# Reviewing a minibinder for a Bacteroidales DUF1016 N-terminal domain-containing protein

The starting design is a 91-residue minibinder that lays its β-strands across helices of the target, a DUF1016 N-terminal domain-containing protein from Bacteroidales. All structures and binding outcomes here are computed predictions, and none comes from an assay.

Target sequence: MTDITQIQKPEYDAILRQAVAVIDRTRAMVATTICSAIGTAHWKIGKLLHDRKVESKHGSGVINRLSYDLTHRYPQMGVSPRNLWDMKKFYERFCDSEPKLRQTVAVFPWGHILTLMRKFGKDDNAILYYAQEIKKVVADEVEAFGKELPTSF

Starting binder sequence: RRRRILIRVQVGDQRIVFSIVLMEFDDGTIFAVALIYVDNRLVATQLIAAKRGPDGDDVAFTVRYDGNVLRVRIDDDDDSDSVTAEYDRDQ

Here is the predicted structure of the unmutated complex.
């Protein structure tokens, strides 16, 4: 590298920082899009099962067969009979909910939404409040842990 | 009202870190949020609804990963080293 192309360290650090920020924002947007698409799939499959009246009591064989067929087509998609049933419950729980709550649950991690549904039932205000608080805690902890990874046990 | 707990487990060649935040709210609601790292990369998060035991001093919950279960007990008295954890096959 020639001296005429040499850049001062503070100016280079600013360029690096801005480039990293662009890349990080792009990766977060991709992750958000994937999470939203997965939530949409859970919703749509839940609606399908609801509309077709597929119930575990009357259609346990149907749920089991659907799970078997879907797992063979899409390994690791998490389409166990229990999870298919939970998708139906998810749709039924939130299909008539206010838009803000629906938007919040659509992008919140699936397992977290299941936990909140089990804990709070039909209490929309509680679900919204705790989902928002938990989101803050997760964001804080991811940032904190990334700076200090423990090296001993 | 947050308590951070780190639990490290070695399974074969993998180092698994469970970064757990215990959240206790004014109304007595308790959640544990587990962030699971494998080789320093975040691979999963779990939200667990937890309760205090009958004596009001301890909290117990489980975190599941890769067919195994981390069983955590946190004793909330003056002795802050009262965190115990066991990681076994889920059977």
């Amino acid at each position: 590298m020639t001296d005429i192309t040499q850049i001062q360290k503070p100016e280079y650090d600013a360029i690096l920082r801005q480039a990293v920020a662009v890349i990080d924002r792009t990766r977060a947007m991709v992750a958000t899009t994937i999470c939203s698409a997965i939530g949409t799939a859970h919703w749509k499959i839940g609606k399908l099962l609801h509309d077709r009246k597929v119930e575990s009591k009357h259609g346990s064989g149907v749920i089991n067969r659907l799970s078997y067929d879907l797992t063979h087509r899409y390994p690791q998609m998490g389409v166990s009979p229990r999870n298919l049933w939970d998708m139906k419950k998810f749709y039924e729980r939130f299909c008539d909910s206010e838009p803000k709550l629906r938007q919040t649950v659509a992008v919140f991690p699936w397992g977290h939404i299941l936990t909140l549904m089990r804990k709070f039932g039909k209490d929309d205000n509680a679900i919204l409040y705790y989902a928002q608080e938990i989101k803050k805690v997760v964001a804080d902890e991811v940032e904190a842990f990334g700076k200090e990874l423990p090296t001993s046990f | 009202r947050r308590r951070r707990i780190l639990i490290r487990v070695q399974v074969g060649d993998q180092r698994i870190v469970f970064s757990i935040v215990l959240m206790e709210f004014d109304d007595g609601t308790i959640f544990a949020v587990a962030l699971i790292y494998v080789d320093n990369r975040l691979v999963a998060t779990q939200l667990i609804a937890a309760k205090r035991g009958p004596d009001g001093d301890d909290v117990a919950f489980t975190v599941r990963y890769d067919g195994n279960v981390l069983r955590v007990r946190i004793d909330d008295d003056d002795d802050s080293d009262s965190v115990t954890a066991e990681y076994d096959r889920d059977q």

Below, residues numbered above 100 belong to the target and the rest to the binder. On strand 1, Arg2 and Arg4 pair with Asp140 and Glu141. Strands 2 and 3 cover a largely hydrophobic surface that includes Phe120, Tyr130, Ile134, Val137 and Phe145. On strand 4, Leu47 sits against His112, Thr115, Leu116 and Ile134.

Each mutant is made from, and compared with, the best design so far, called the template.

## 1. Positions 31, 35 and 48

Following p.Phe31Trp, p.Leu35Phe and p.Ile48Tyr, predicted affinity decreases relative to the template. On strand 3, Trp31 reaches Thr115 and Lys119 but gives up Tyr130 and Ile134, while Phe35 trades Val142 for Val138. Position 48 stays off the interface. The larger rings may fit poorly, though no edit is isolated.

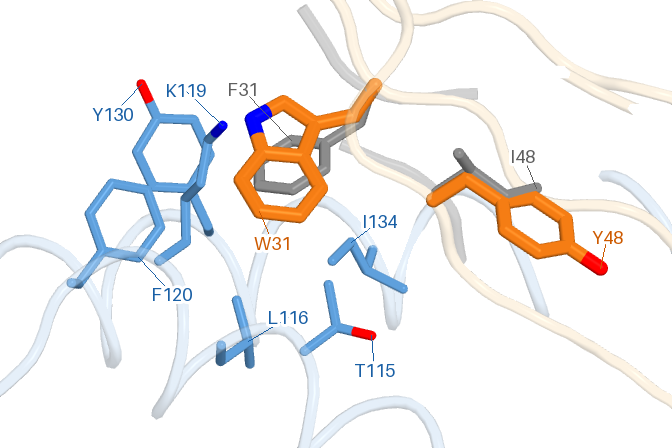
Binder edits p.Phe31Trp and p.Ile48Tyr with target Lys119, Phe120 and Tyr130; old side chains are gray, new ones orange and target residues blue. These views use one predicted model apiece and draw its polar contacts as dashes; a bond that most other predictions lack is treated as absent in the text.

## 2. Positions 8 and 40

If the binder takes on p.Arg8Gly and p.Asn40Phe, its predicted engagement is preserved. Gly8 drops strand 1's contact with Phe153, and Phe40, in a loop, adds Phe145 to its existing partner Leu149. These changes may cancel, or both may matter little. The template stays.

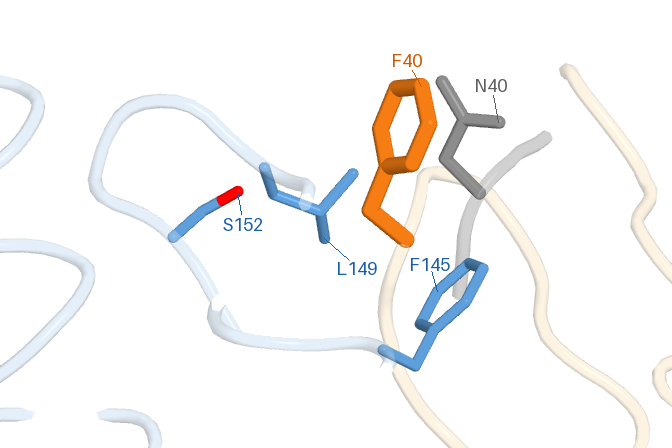
Binder edit p.Asn40Phe with target Phe145, Leu149 and Ser152.

## 3. Positions 23, 31 and 35

The combination of p.Met23His, p.Phe31Leu and p.Leu35Ala is predicted to be unfavorable. His23 loses Val137, Leu31 loses Leu116, and Ala35 only grazes Glu141, where leucine lay against both Glu141 and Val142. The pose shifts, and Arg2 separates from Asp140. Thinner hydrophobic coverage across strands 2 and 3 is a plausible cause.

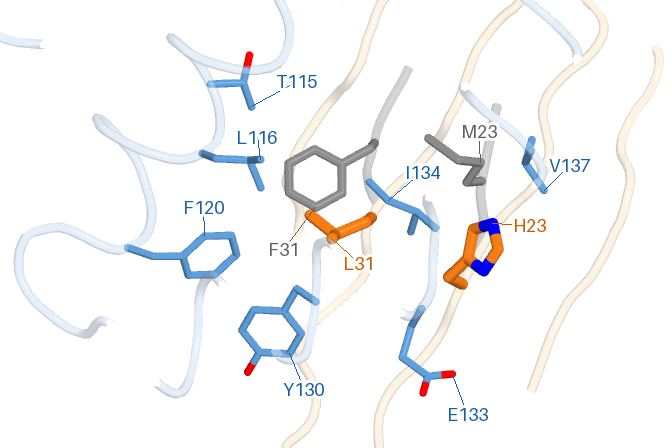
Binder edits p.Phe31Leu and p.Met23His with target Phe120, Tyr130, Ile134 and Val137.

## 4. Positions 25 and 47

In the presence of p.Phe25Trp and p.Leu47Phe, modelled binding appears diminished. Trp25 keeps its neighbors and adds a hydrogen bond to Tyr129. Phe47 touches the same residues as leucine but loses the backbone hydrogen bonds to His112 and Thr115. Met23 and Phe31 also leave Ile134, suggesting that the added bulk holds the sheet away from the target.

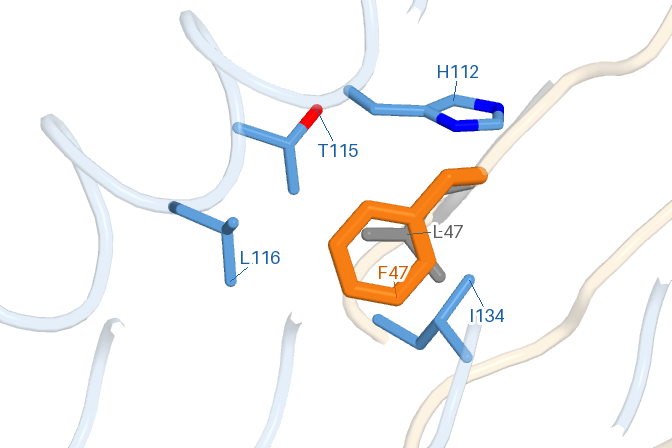
Binder edit p.Leu47Phe with target His112, Thr115, Leu116 and Ile134.

## 5. Positions 42, 47 and 49

With p.Leu42Tyr, p.Leu47Met and p.Ala49Met, predicted affinity is sharply diminished versus the template. The mutant has no reliable placement on the target, so its contacts cannot be read. All these edits fall on strand 4, where Leu42 and Ala49 had only skimmed the target. Disturbing the well-seated Leu47 or crowding the strand could be responsible.

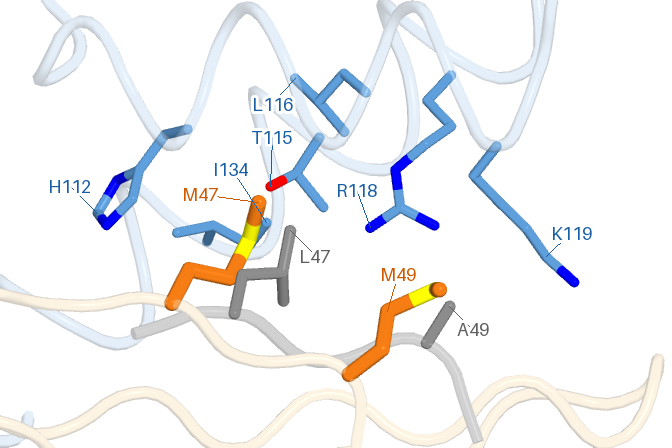
Binder edits p.Leu47Met and p.Ala49Met with target His112, Thr115, Leu116 and Lys119.

## 6. Position 8

Following p.Arg8Tyr, predicted affinity is maintained, and the template stays. Tyrosine rests against Phe153 as arginine did. Together with the earlier glycine mutant, this suggests that the contact contributes little.

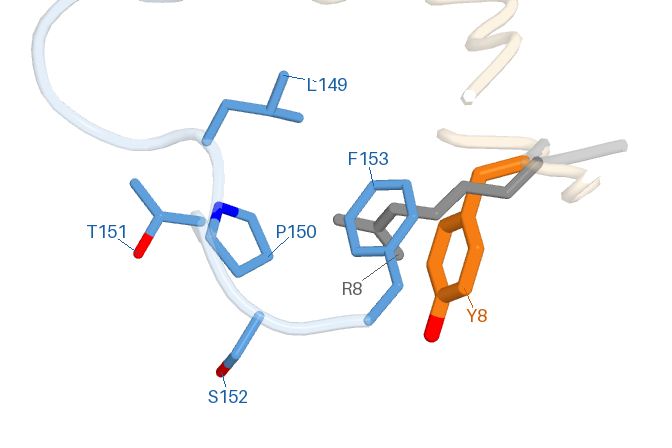
Binder edit p.Arg8Tyr with target Leu149 through Phe153.

## 7. Position 25

If the binder takes on p.Phe25Arg, its predicted engagement is enhanced, and this mutant becomes the template. On strand 2, phenylalanine lay against Tyr129, Tyr130 and Glu133. Arginine keeps the Tyr130 contact, hydrogen-bonds to Tyr129 and forms a salt bridge with Glu133, although Asp27 and Thr29 lose their hydrogen bonds to Tyr130.

A long side chain with a positive tip seems to suit this mixed aromatic and acidic patch. Trp25 also bonded to Tyr129, so charge may be the difference, but that mutant carried another edit.

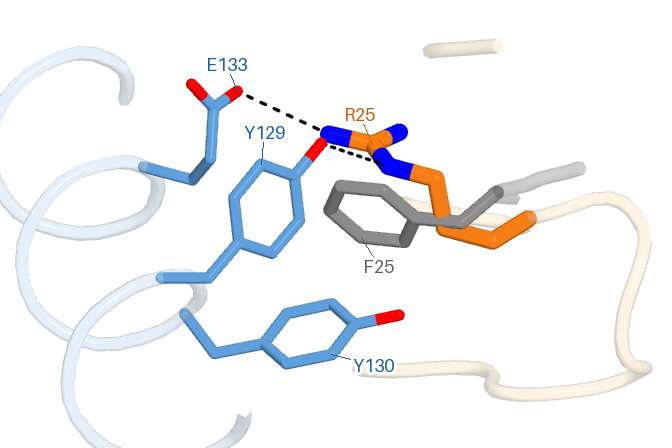
Binder edit p.Phe25Arg with target Tyr129, Tyr130 and Glu133.

## 8. Positions 2 and 47

The pairing of p.Arg2Ile and p.Leu47Gln is predicted to be strongly unfavorable. No dependable pose emerges. Isoleucine cannot replace Arg2's salt bridges with Glu133 and Asp140, and glutamine brings a polar amide to the site beside Leu116 and Ile134. Either change could explain the drop.

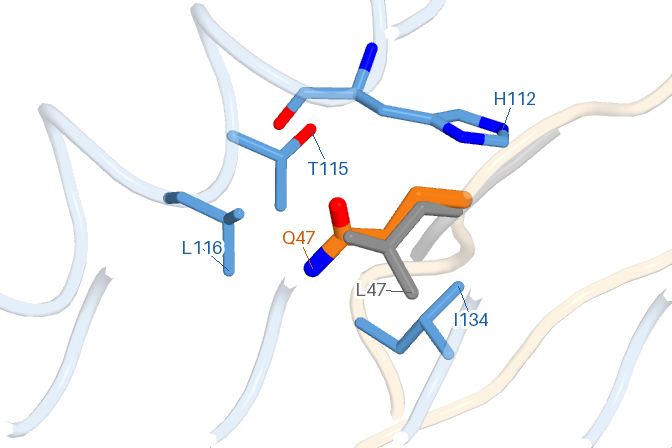
Binder edit p.Leu47Gln, overlaid on the template's pose, with target His112, Thr115, Leu116 and Ile134.

## 9. Positions 33, 42 and 46

In the presence of p.Val33Thr, p.Leu42Phe and p.Gln46Asn, modelled binding appears diminished. On strand 3, Thr33 keeps Val137 but loses Ile134. Phe42 makes no lasting contact, and Asn46 brushes His112 as glutamine did. Arg2 and Met23 also leave Val137. A hydroxyl facing this nonpolar patch is a reasonable suspect.

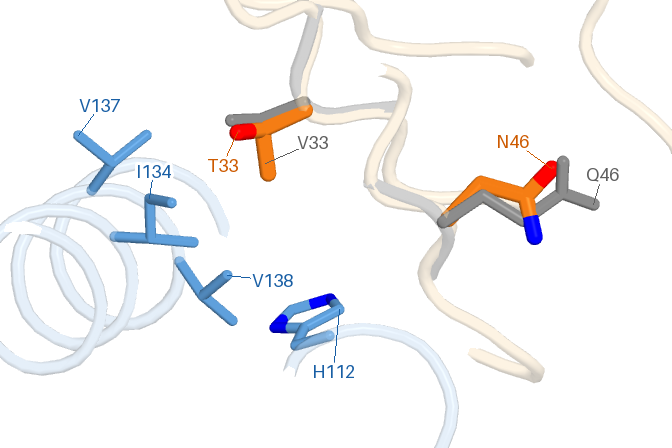
Binder edits p.Val33Thr and p.Gln46Asn with target His112, Ile134 and Val137.

## 10. Positions 23, 31 and 33

With p.Met23Tyr, p.Phe31His and p.Val33Arg, predicted affinity falls far below the template's. The binder's position becomes too uncertain to assign contacts. Met23 and Val33 had covered Ile134 and Val137, and Phe31 had covered Leu116, Phe120 and Tyr130. Polar or charged groups here would probably be buried without suitable partners.

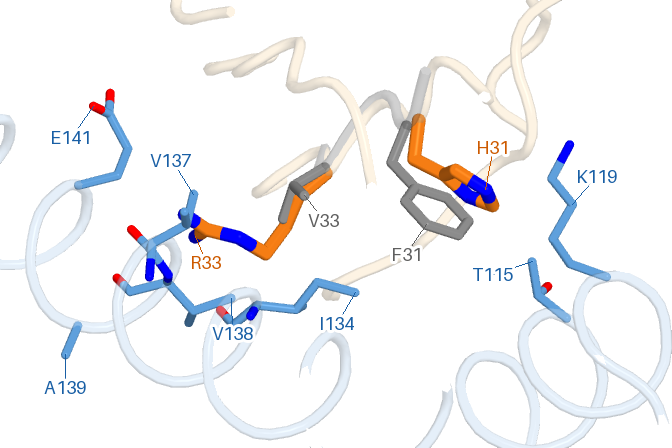
Binder edits p.Val33Arg and p.Phe31His, overlaid on the template's pose, with target Lys119, Ile134 and Val137.

## 11. Positions 19, 31 and 37

Following p.Ser19Arg, p.Phe31Leu and p.Tyr37Phe, predicted affinity increases, and all three edits pass into the template. On strand 2, Ser19 had hydrogen-bonded to Glu141. Arg19 forms salt bridges with Glu141 and Glu148 and lies along Phe145, although the Arg2–Asp140 and Arg4–Glu148 pairs lapse. Leu31 keeps Phe120 and Tyr130 while losing Leu116, and Phe37 keeps Phe145.

Arginine's reach across the acidic helix face is a likely contributor, though it is not tested alone. Leu31, also present in mutant 3, is evidently acceptable in this setting.

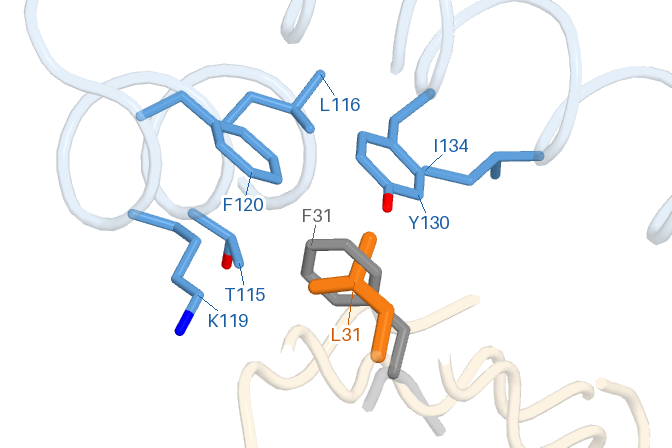
Binder edit p.Phe31Leu with target Leu116, Phe120 and Tyr130.

## 12. Positions 31, 40 and 48

If the binder takes on p.Leu31Ile, p.Asn40Glu and p.Ile48Ala, its predicted engagement is impaired. Ile31 and Glu40 keep their predecessors' partners, and Ala48 loses only a glancing touch on Thr115. Strand 4 sheds the Thr45–His112 and Leu47–Thr115 hydrogen bonds, which may matter, but the contacts point to no single edit.

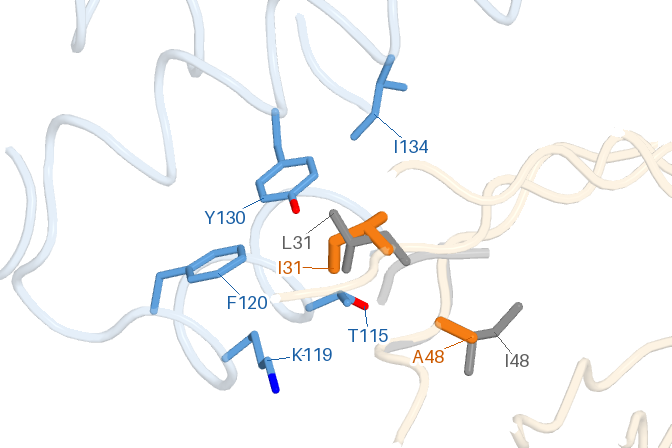
Binder edits p.Leu31Ile and p.Ile48Ala with target Thr115, Phe120 and Tyr130.

## 13. Positions 4, 19 and 35

The combination of p.Arg4Tyr, p.Arg19Lys and p.Leu35Val is predicted to be strongly unfavorable. Tyr4 loses the salt bridge with Glu141. Lys19 still pairs with Glu141 but no longer with Glu148, while Val35 keeps leucine's contacts with Val138 and Glu141. Weaker charge pairing along this helix is the most apparent explanation.

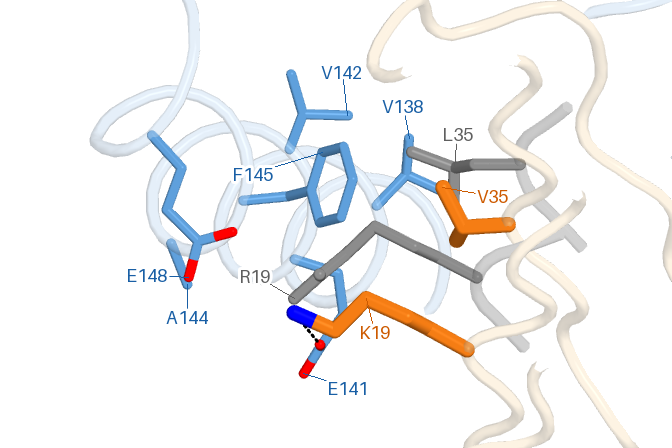
Binder edits p.Arg19Lys and p.Leu35Val with target Val138, Glu141, Phe145 and Glu148.

## 14. Position 60

In the presence of p.Ala60Glu, modelled binding appears unaffected, and the template stays. This strand 5 position has no lasting target contact with either side chain. The Thr45–His112 hydrogen bond disappears at no evident cost, so its loss alone probably does not explain mutant 12.

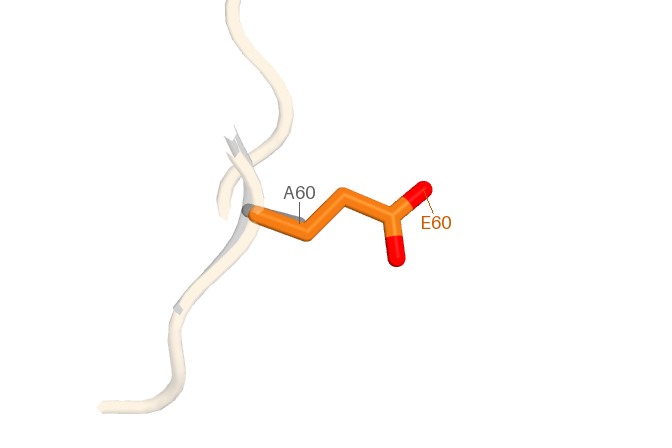
Binder edit p.Ala60Glu, with no target residue near enough to draw.

## 15. Positions 33 and 46

With p.Val33Leu and p.Gln46Val, predicted affinity improves over the template, and both edits are carried forward. Leu33 meets Ile134 and Val137 as valine did, and Val46 still only skims His112. Elsewhere, Met23 gains Tyr130 and Glu133, and Arg2 recovers Asp140. Leucine may fill the nonpolar patch more fully, and valine may steady strand 4 through its preference for β-structure, but their effects cannot be separated.

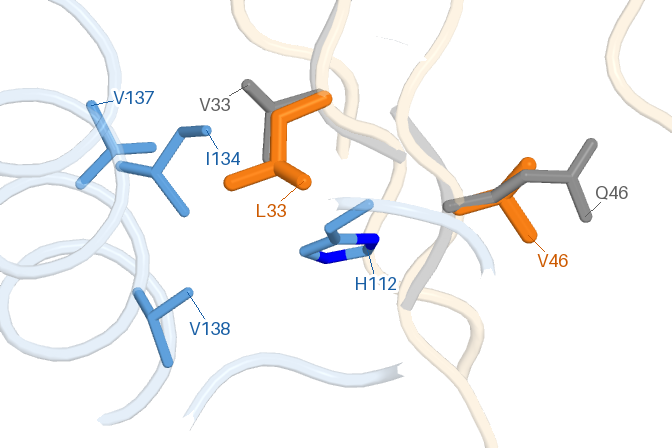
Binder edits p.Val33Leu and p.Gln46Val with target His112, Ile134, Val137 and Val138.

## 16. Position 37

Following p.Phe37Met, predicted affinity is maintained, and the template keeps phenylalanine. Methionine takes over the contact with Phe145, although Asn40 no longer touches that ring. This strand 3 site seems to accept a nonpolar side chain whether or not it is aromatic.

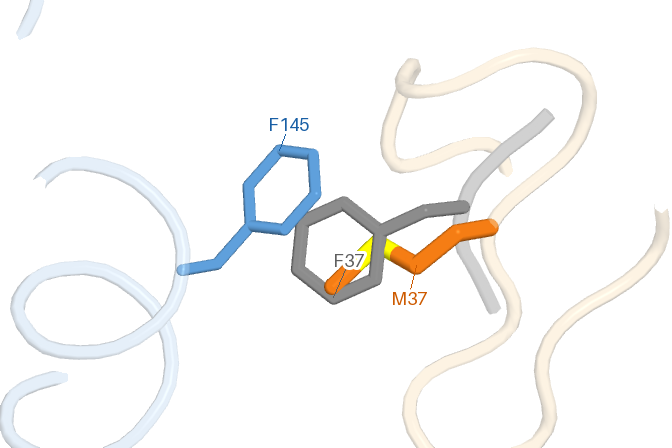
Binder edit p.Phe37Met with target Phe145.

## The final design

The best design is mutant 15, which carries p.Ser19Arg, p.Phe25Arg, p.Phe31Leu, p.Val33Leu, p.Tyr37Phe and p.Gln46Val. It is predicted to bind far better than the starting design, with a confidently modelled interface.

Final binder sequence: RRRRILIRVQVGDQRIVFRIVLMERDDGTILALALIFVDNRLVATVLIAAKRGPDGDDVAFTVRYDGNVLRVRIDDDDDSDSVTAEYDRDQ

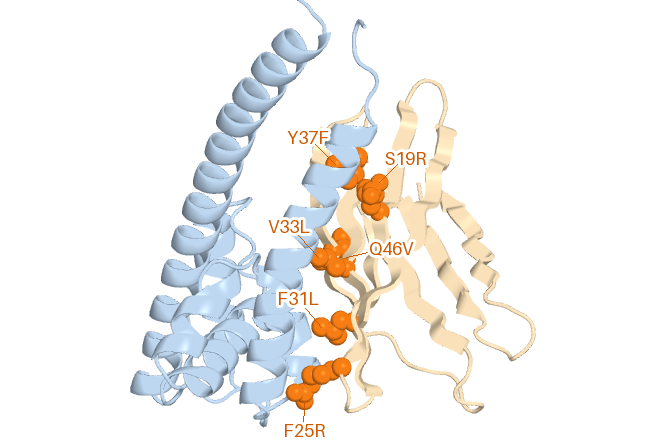
The whole final complex, with the target pale blue, the binder pale orange and side chains that differ from the start as orange spheres.

## What this target wants

The predictions favor a nonpolar center bordered by arginines. Binder Arg2 pairs with target Glu133 and Asp140, Arg4 with Glu141, and Arg19 with Glu141 and Glu148. Arg25, the only gain traced to a single edit, lies against Tyr129 and Tyr130. In the final model it pairs with Asp123 instead of Glu133, so its acidic partner may vary.

In the center, they favor medium-sized hydrophobic side chains: Met23 and Leu33 over Ile134 and Val137, Leu31 against Phe120 and Tyr130, and Leu35 beside Glu141. Phenylalanine or methionine at position 37 covers Phe145. Leu47 seats strand 4 against His112, Thr115, Leu116 and Ile134, with a backbone hydrogen bond to Thr115. Positions 8 and 60 appear tolerant.

The predictions argue against polar groups at positions 23, 31 and 33, against replacing Leu35 or Leu47, and against giving up the arginines at 2, 4 and 19. Each of these cautions comes from mutants with several edits, so the cost of any single change remains uncertain.